A serine at the start of a short helix sits in the middle of this site on a STAS domain-containing protein from Planctomycetaceae. Hydrophobic side chains surround it, with acidic patches beyond. The binder is an antibody Fv. All structures and outcomes here are computed predictions, untested by experiment.

Target sequence: MKTAQETFDVYQSGELCVIGFGDRDPLDISVPDCQDELNRLIEKTGGKALAVDMTGLKLIASGMLGLLASLNRDGVRVMLFNPSEDILEVLDITNLNQLISTHTVEV

Starting design: VH: EVQLQQSGAELVRPGASVKLSCTASGFRFTIHLMHWVKQRPEQGLEWIGRILPKYGATRYAPKFQDKATITADTSSNTAYLQLSSLTSEDTAVYYCTRGKLLRDNVLDYWGQGTTLTVSS VL: DIQMTQTTSSLSASLGDRVTISCRASQDISNYLNWYQQKPDGTVKLLIYYASNLQSGVPSRFSGSGSGTDYSLTISNLEQEDIATYFCQQYYKLPLTFGGGTKLEIK

H: and L: mark the antibody's heavy and light chains, each numbered sequentially, and target residues have no prefix. At the start, H:D104 and the backbone of H:L102 hydrogen-bond to that serine, S62. H:R28, H:K54 and H:R59 form salt bridges with E89, D86 and D28, respectively, while L:Y32 and L:Y92 rest against P32.

## Design 1

H:L101F + H:D104P is predicted to be strongly detrimental, and no reliable pose emerges. H:L101 normally lies against S62 and T94, while H:D104 hydrogen-bonds to the S62 side chain and the backbone of S62 and G63. Proline cannot supply those bonds, though the bulkier phenylalanine may also contribute. The starting design stays.

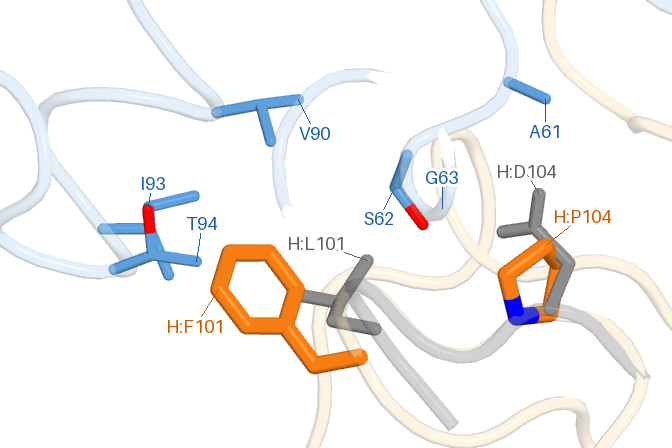
H:D104P and H:L101F overlaid on the earlier pose near S62, G63 and T94, with old side chains gray, new ones orange and target residues blue. Here and below, any dashes link polar atoms that lie close in one sampled model; the text follows the consensus of the predictions, so the two can differ.

## Design 2

For H:I31K + H:R50F, modelled binding improves. H:I31 only grazes V90 and I93, whereas lysine forms salt bridges with D86 and E89. H:F50 trades arginine's hydrogen bond to the L27 backbone for packing against that leucine, and H:R59 gains a bridge to D25. Either the charge pairing or the nonpolar contact could explain the gain, and both replacements carry forward.

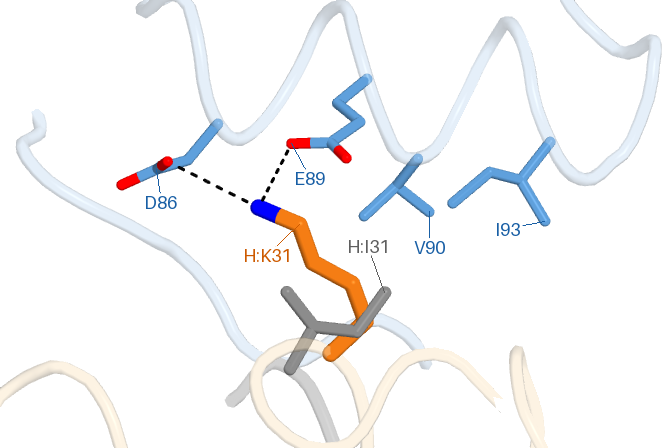
H:I31K with D86, E89, V90 and I93.

## Design 3

H:R28V + H:R59Y is expected to reduce affinity sharply and is dropped. In the best design so far, H:R28 pairs with E89, and H:R59 with D25 and D28. The variant cannot be placed with confidence, plausibly because it removes positive charge from two acidic patches at once.

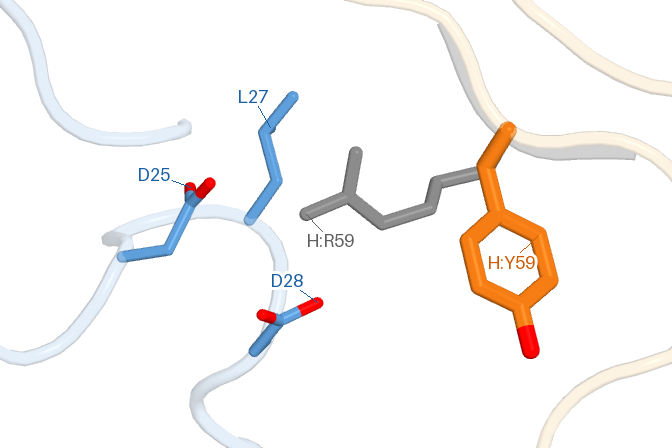
H:R59Y overlaid on the earlier pose beside D25, L27 and D28.

## Design 4

With H:L102S + L:Y92L, estimated affinity is far below that of the best design so far, and the pose is uncertain. Serine is probably too small and polar to replace H:L102 against L65, G66, T94 and L96. The aromatic ring against P32 also disappears. Neither replacement is kept.

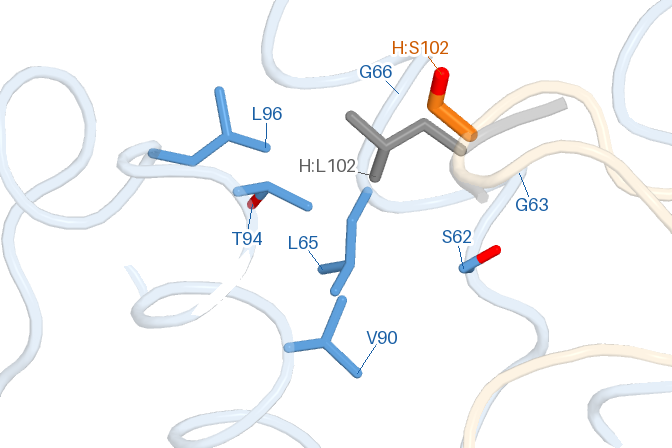
H:L102S on the earlier pose, among S62, L65, G66, T94 and L96.

## Design 5

The computed verdict on H:L52Y + H:R103L is strongly detrimental, so the pair is discarded. H:L52 contacts L59, while H:R103 only brushes S62 and G63. Tyrosine may crowd the space near L59, but there is no dependable pose to confirm this.

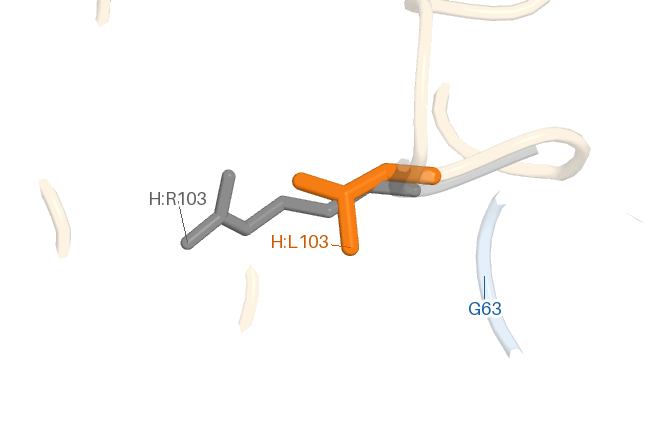
H:R103L beside G63.

## Design 6

H:L52Q + L:Y32W gives improved binding in the prediction. H:Q52 contacts I60 where leucine contacts L59. Tryptophan gives up tyrosine's hydrogen bond to Q35 but spreads across V31, P32 and Q35, and L:Y50 now bonds to Q35 instead. The broader ring may suit this helix surface, although its effect cannot be separated from the glutamine's. Both carry forward.

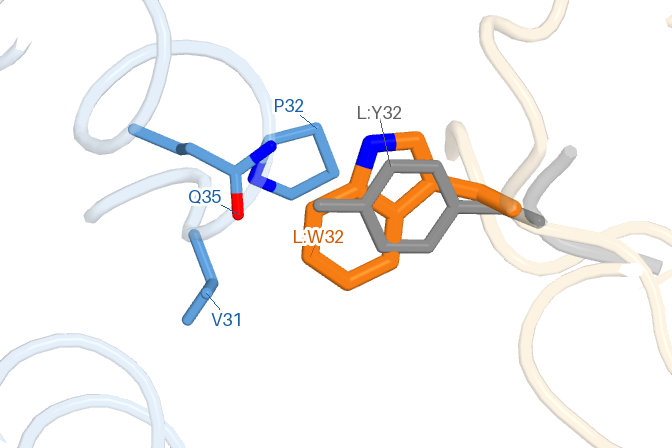
L:Y32W with V31, P32 and Q35.

## Design 7

H:F50L + H:D104P is modelled as a strongly affinity-reducing change, with no trustworthy pose. Proline again removes the aspartate's hydrogen bonds to S62 and G63, and leucine offers L27 less surface than phenylalanine does. Design 6 remains the best design so far.

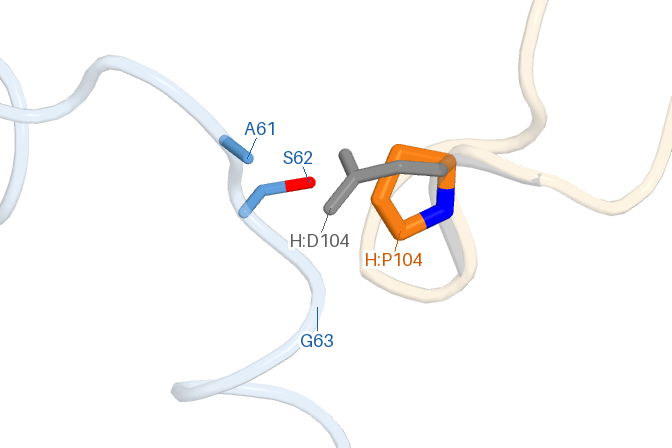
H:D104P superimposed on the earlier pose at A61, S62 and G63.

## Design 8

For H:D104G + L:Y91L, estimated affinity falls far below that of design 6, which stays. The new pose is unresolved. L:Y91 has little contact with P32 to lose, so suspicion falls on the missing carboxylate. Aspartate suits the start of a helix, where backbone NH groups lack partners, and glycine has no side chain to meet them.

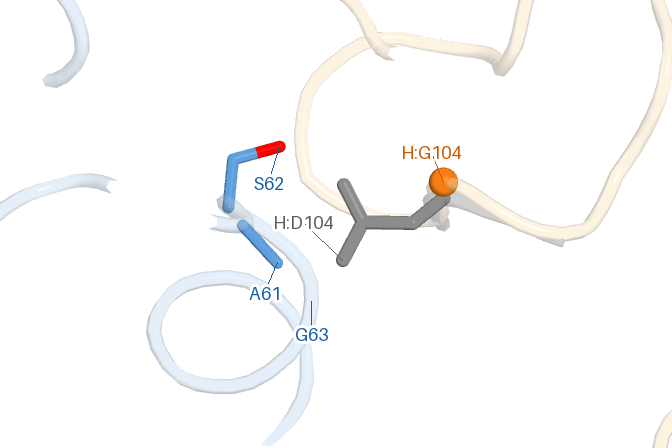
H:D104G on the earlier pose, next to A61, S62 and G63.

## Design 9

H:L33R + H:F50Y is computed to be very harmful and is set aside. H:L33 skims I60, and H:F50 lies against L27. A new charge and a hydroxyl may be poorly accommodated beside these nonpolar residues, though the variant yields no convincing pose to inspect.

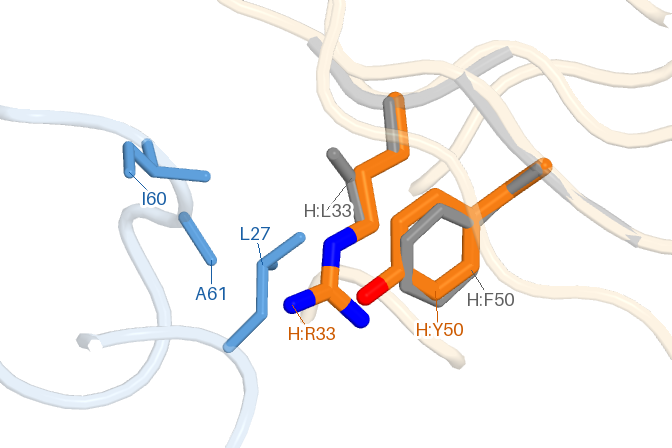
H:L33R and H:F50Y overlaid on the earlier pose with L27, I60 and A61.

## Design 10

H:A57P + L:Y91E leaves predicted binding about the same. Proline gains contact with L27, H:Y55 loses contact with I60, and L:E91 stays as marginal to P32 as the tyrosine it replaces. These small shifts may cancel, and design 6 is retained.

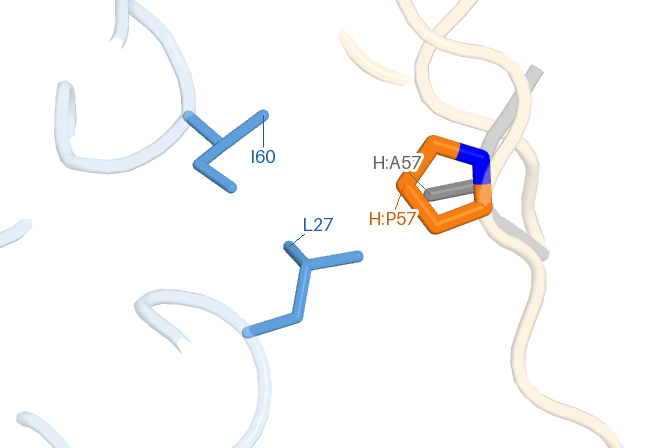
H:A57P with L27 and I60.

## Design 11

H:Y55D + H:D104S is expected to cut affinity heavily and is not kept. H:Y55 lies against K58 and I60 and hydrogen-bonds to D86, so aspartate would remove packing and bring like charges together. Serine at H:104 is shorter than aspartate and uncharged. Either could explain why no reliable pose appears.

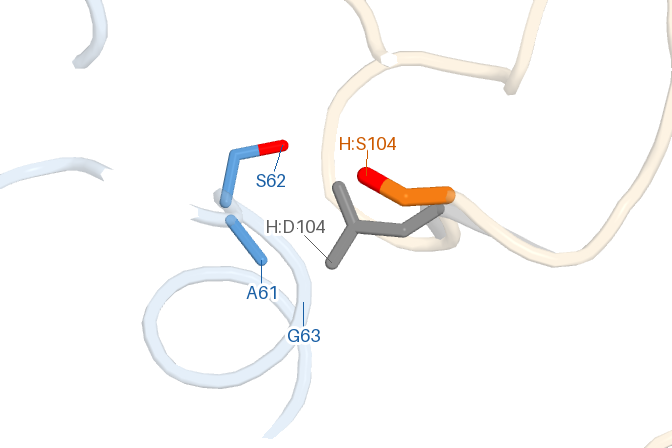
H:D104S placed on the earlier pose near A61, S62 and G63.

## Design 12

The affinity of H:R59S + H:D104F is estimated to be much lower than that of the best design so far, which stands. Serine cannot form the salt bridges to D25 and D28, nor phenylalanine the hydrogen bonds to S62 and G63. Losing both polar anchors plausibly explains the uncertain pose.

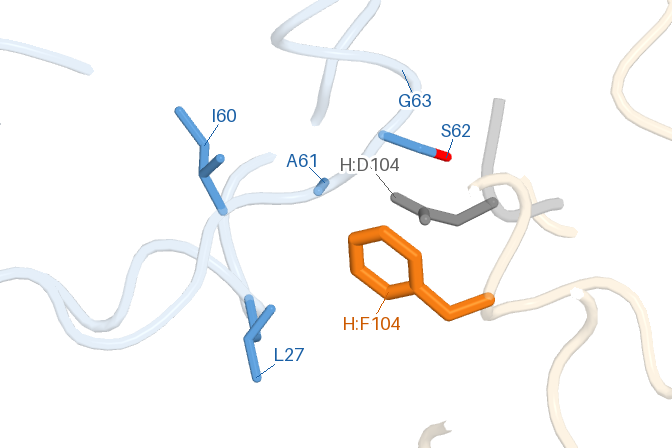
H:D104F with L27, I60, A61, S62 and G63.

## Design 13

H:R59H + L:Y92T is strongly detrimental in the prediction and is dropped. Histidine still touches L27, but offers a hydrogen bond to D28 in place of salt bridges to D25 and D28. Threonine scarcely reaches P32, and H:F50 loses contact with L27. Both charge pairing and packing appear to suffer.

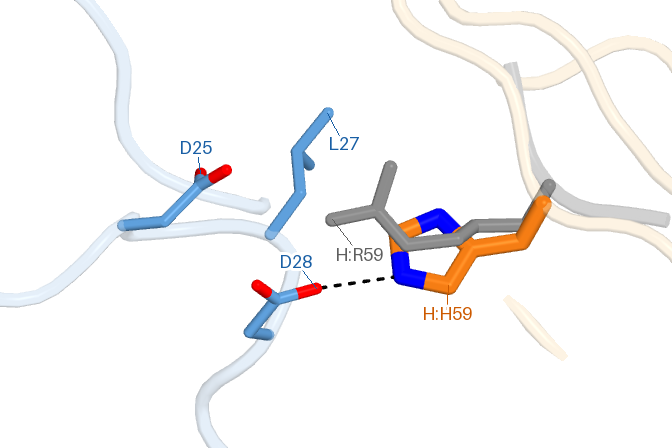
H:R59H with D25, L27 and D28.

## Design 14

For H:Y55Q + H:L101P, modelled binding is severely impaired. Glutamine touches L59 but lacks tyrosine's contacts with K58, I60 and D86. Proline gives up leucine's packing against V90 and T94, and neighbouring H:L102 loses L65, perhaps because the loop changes shape. Neither replacement is kept.

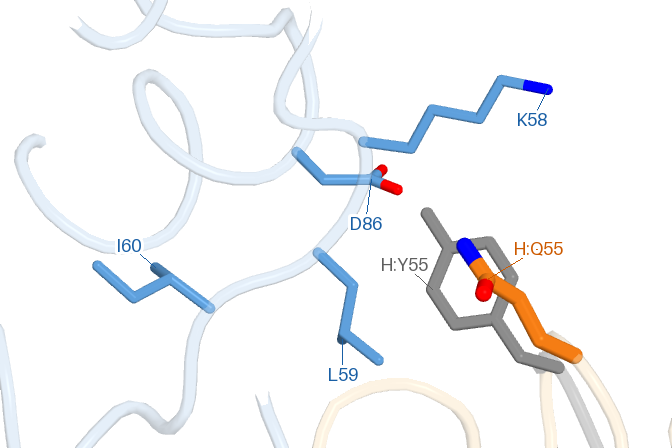
H:Y55Q with K58, L59, I60 and D86.

## Design 15

H:K31I + H:R103D is predicted to enhance affinity. Restoring isoleucine exchanges salt bridges to D86 and E89 for nonpolar contact with L59 and V90, so those bridges seem dispensable here. H:103 remains at the fringe of S62 and G63, and its contacts do not explain the gain. Both carry forward, a reminder that a replacement accepted in a pair is worth revisiting.

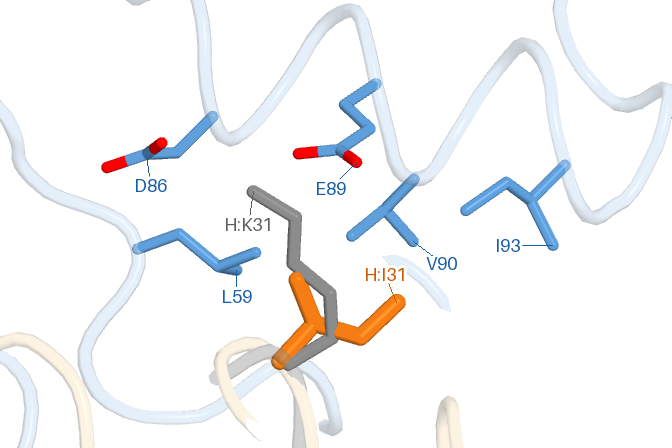
H:K31I with L59, D86, E89, V90 and I93.

## Design 16

With H:Y55L + H:R59Y, estimated affinity is lower than that of design 15, which stays. Leucine keeps contact with L59 but loses K58, I60 and the hydrogen bond to D86. H:Y59 hardly reaches D28 and forms no salt bridges. The remaining packing apparently cannot make up for these losses.

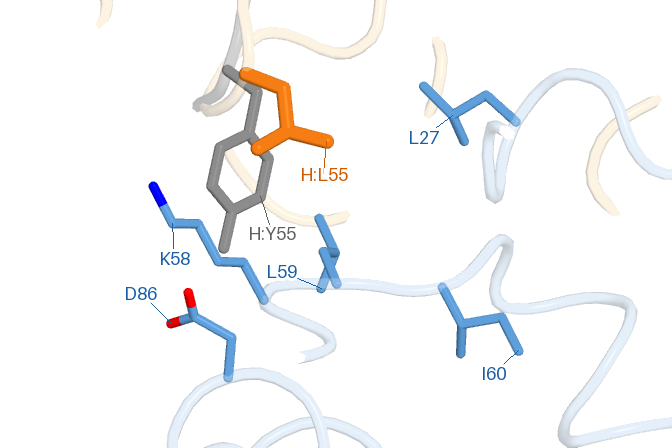
H:Y55L with L27, K58, L59, I60 and D86.

## Design 17

The computed verdict on H:L33E + H:D103I is strongly detrimental, and the pair is discarded. Neither position makes much contact before or after, but H:F50 loses L27, and H:Q52 and H:Y55 both lose I60. The harm may be indirect, with a charge at H:33 disturbing nearby packing.

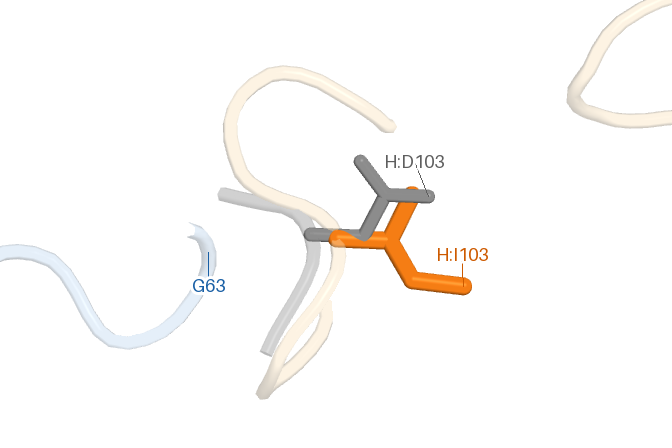
H:D103I beside G63.

## What the predictions favor

Design 15 is the best overall, with predicted binding far better than at the start. It carries H:R50F + H:L52Q + H:R103D + L:Y32W, and its interface is modelled with confidence.

Final design: VH: EVQLQQSGAELVRPGASVKLSCTASGFRFTIHLMHWVKQRPEQGLEWIGFIQPKYGATRYAPKFQDKATITADTSSNTAYLQLSSLTSEDTAVYYCTRGKLLDDNVLDYWGQGTTLTVSS VL: DIQMTQTTSSLSASLGDRVTISCRASQDISNWLNWYQQKPDGTVKLLIYYASNLQSGVPSRFSGSGSGTDYSLTISNLEQEDIATYFCQQYYKLPLTFGGGTKLEIK

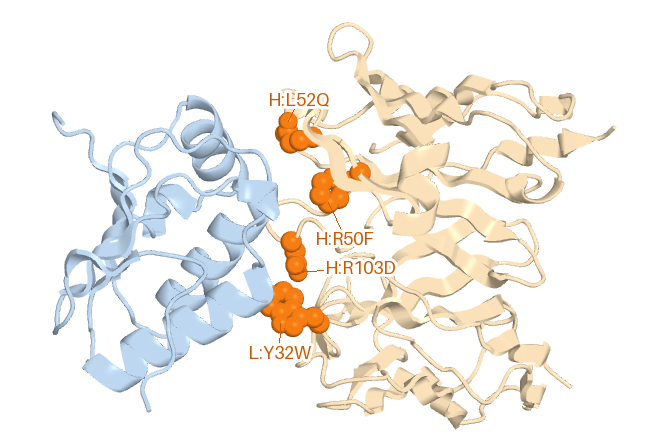
The final complex, with the target pale blue, the binder pale orange and side chains that differ from the start as orange spheres.

Because every design changes two positions, preferences for single residues are inferences. At the centre, the predictions favor aspartate at H:104 to bond with S62 and G63, and leucines at H:101 and H:102 to cover L65, V90, T94 and L96. The acidic patches call for positive side chains: H:R28 at E89, H:K54 at D86, and H:R59 at D25 and D28.

Aromatic rings supply much of the remaining surface, with H:F50 on L27, H:Y55 along K58 to I60 while bonding to D86, and L:W32 and L:Y92 around P32. H:I31 and H:Q52 add packing, and L:Y50 bonds to Q35.

The predictions argue against replacing H:D104, H:R59 or H:Y55, shortening the two central leucines, or putting either charge at H:33. They favor keeping the polar anchors intact while extending the packing around them.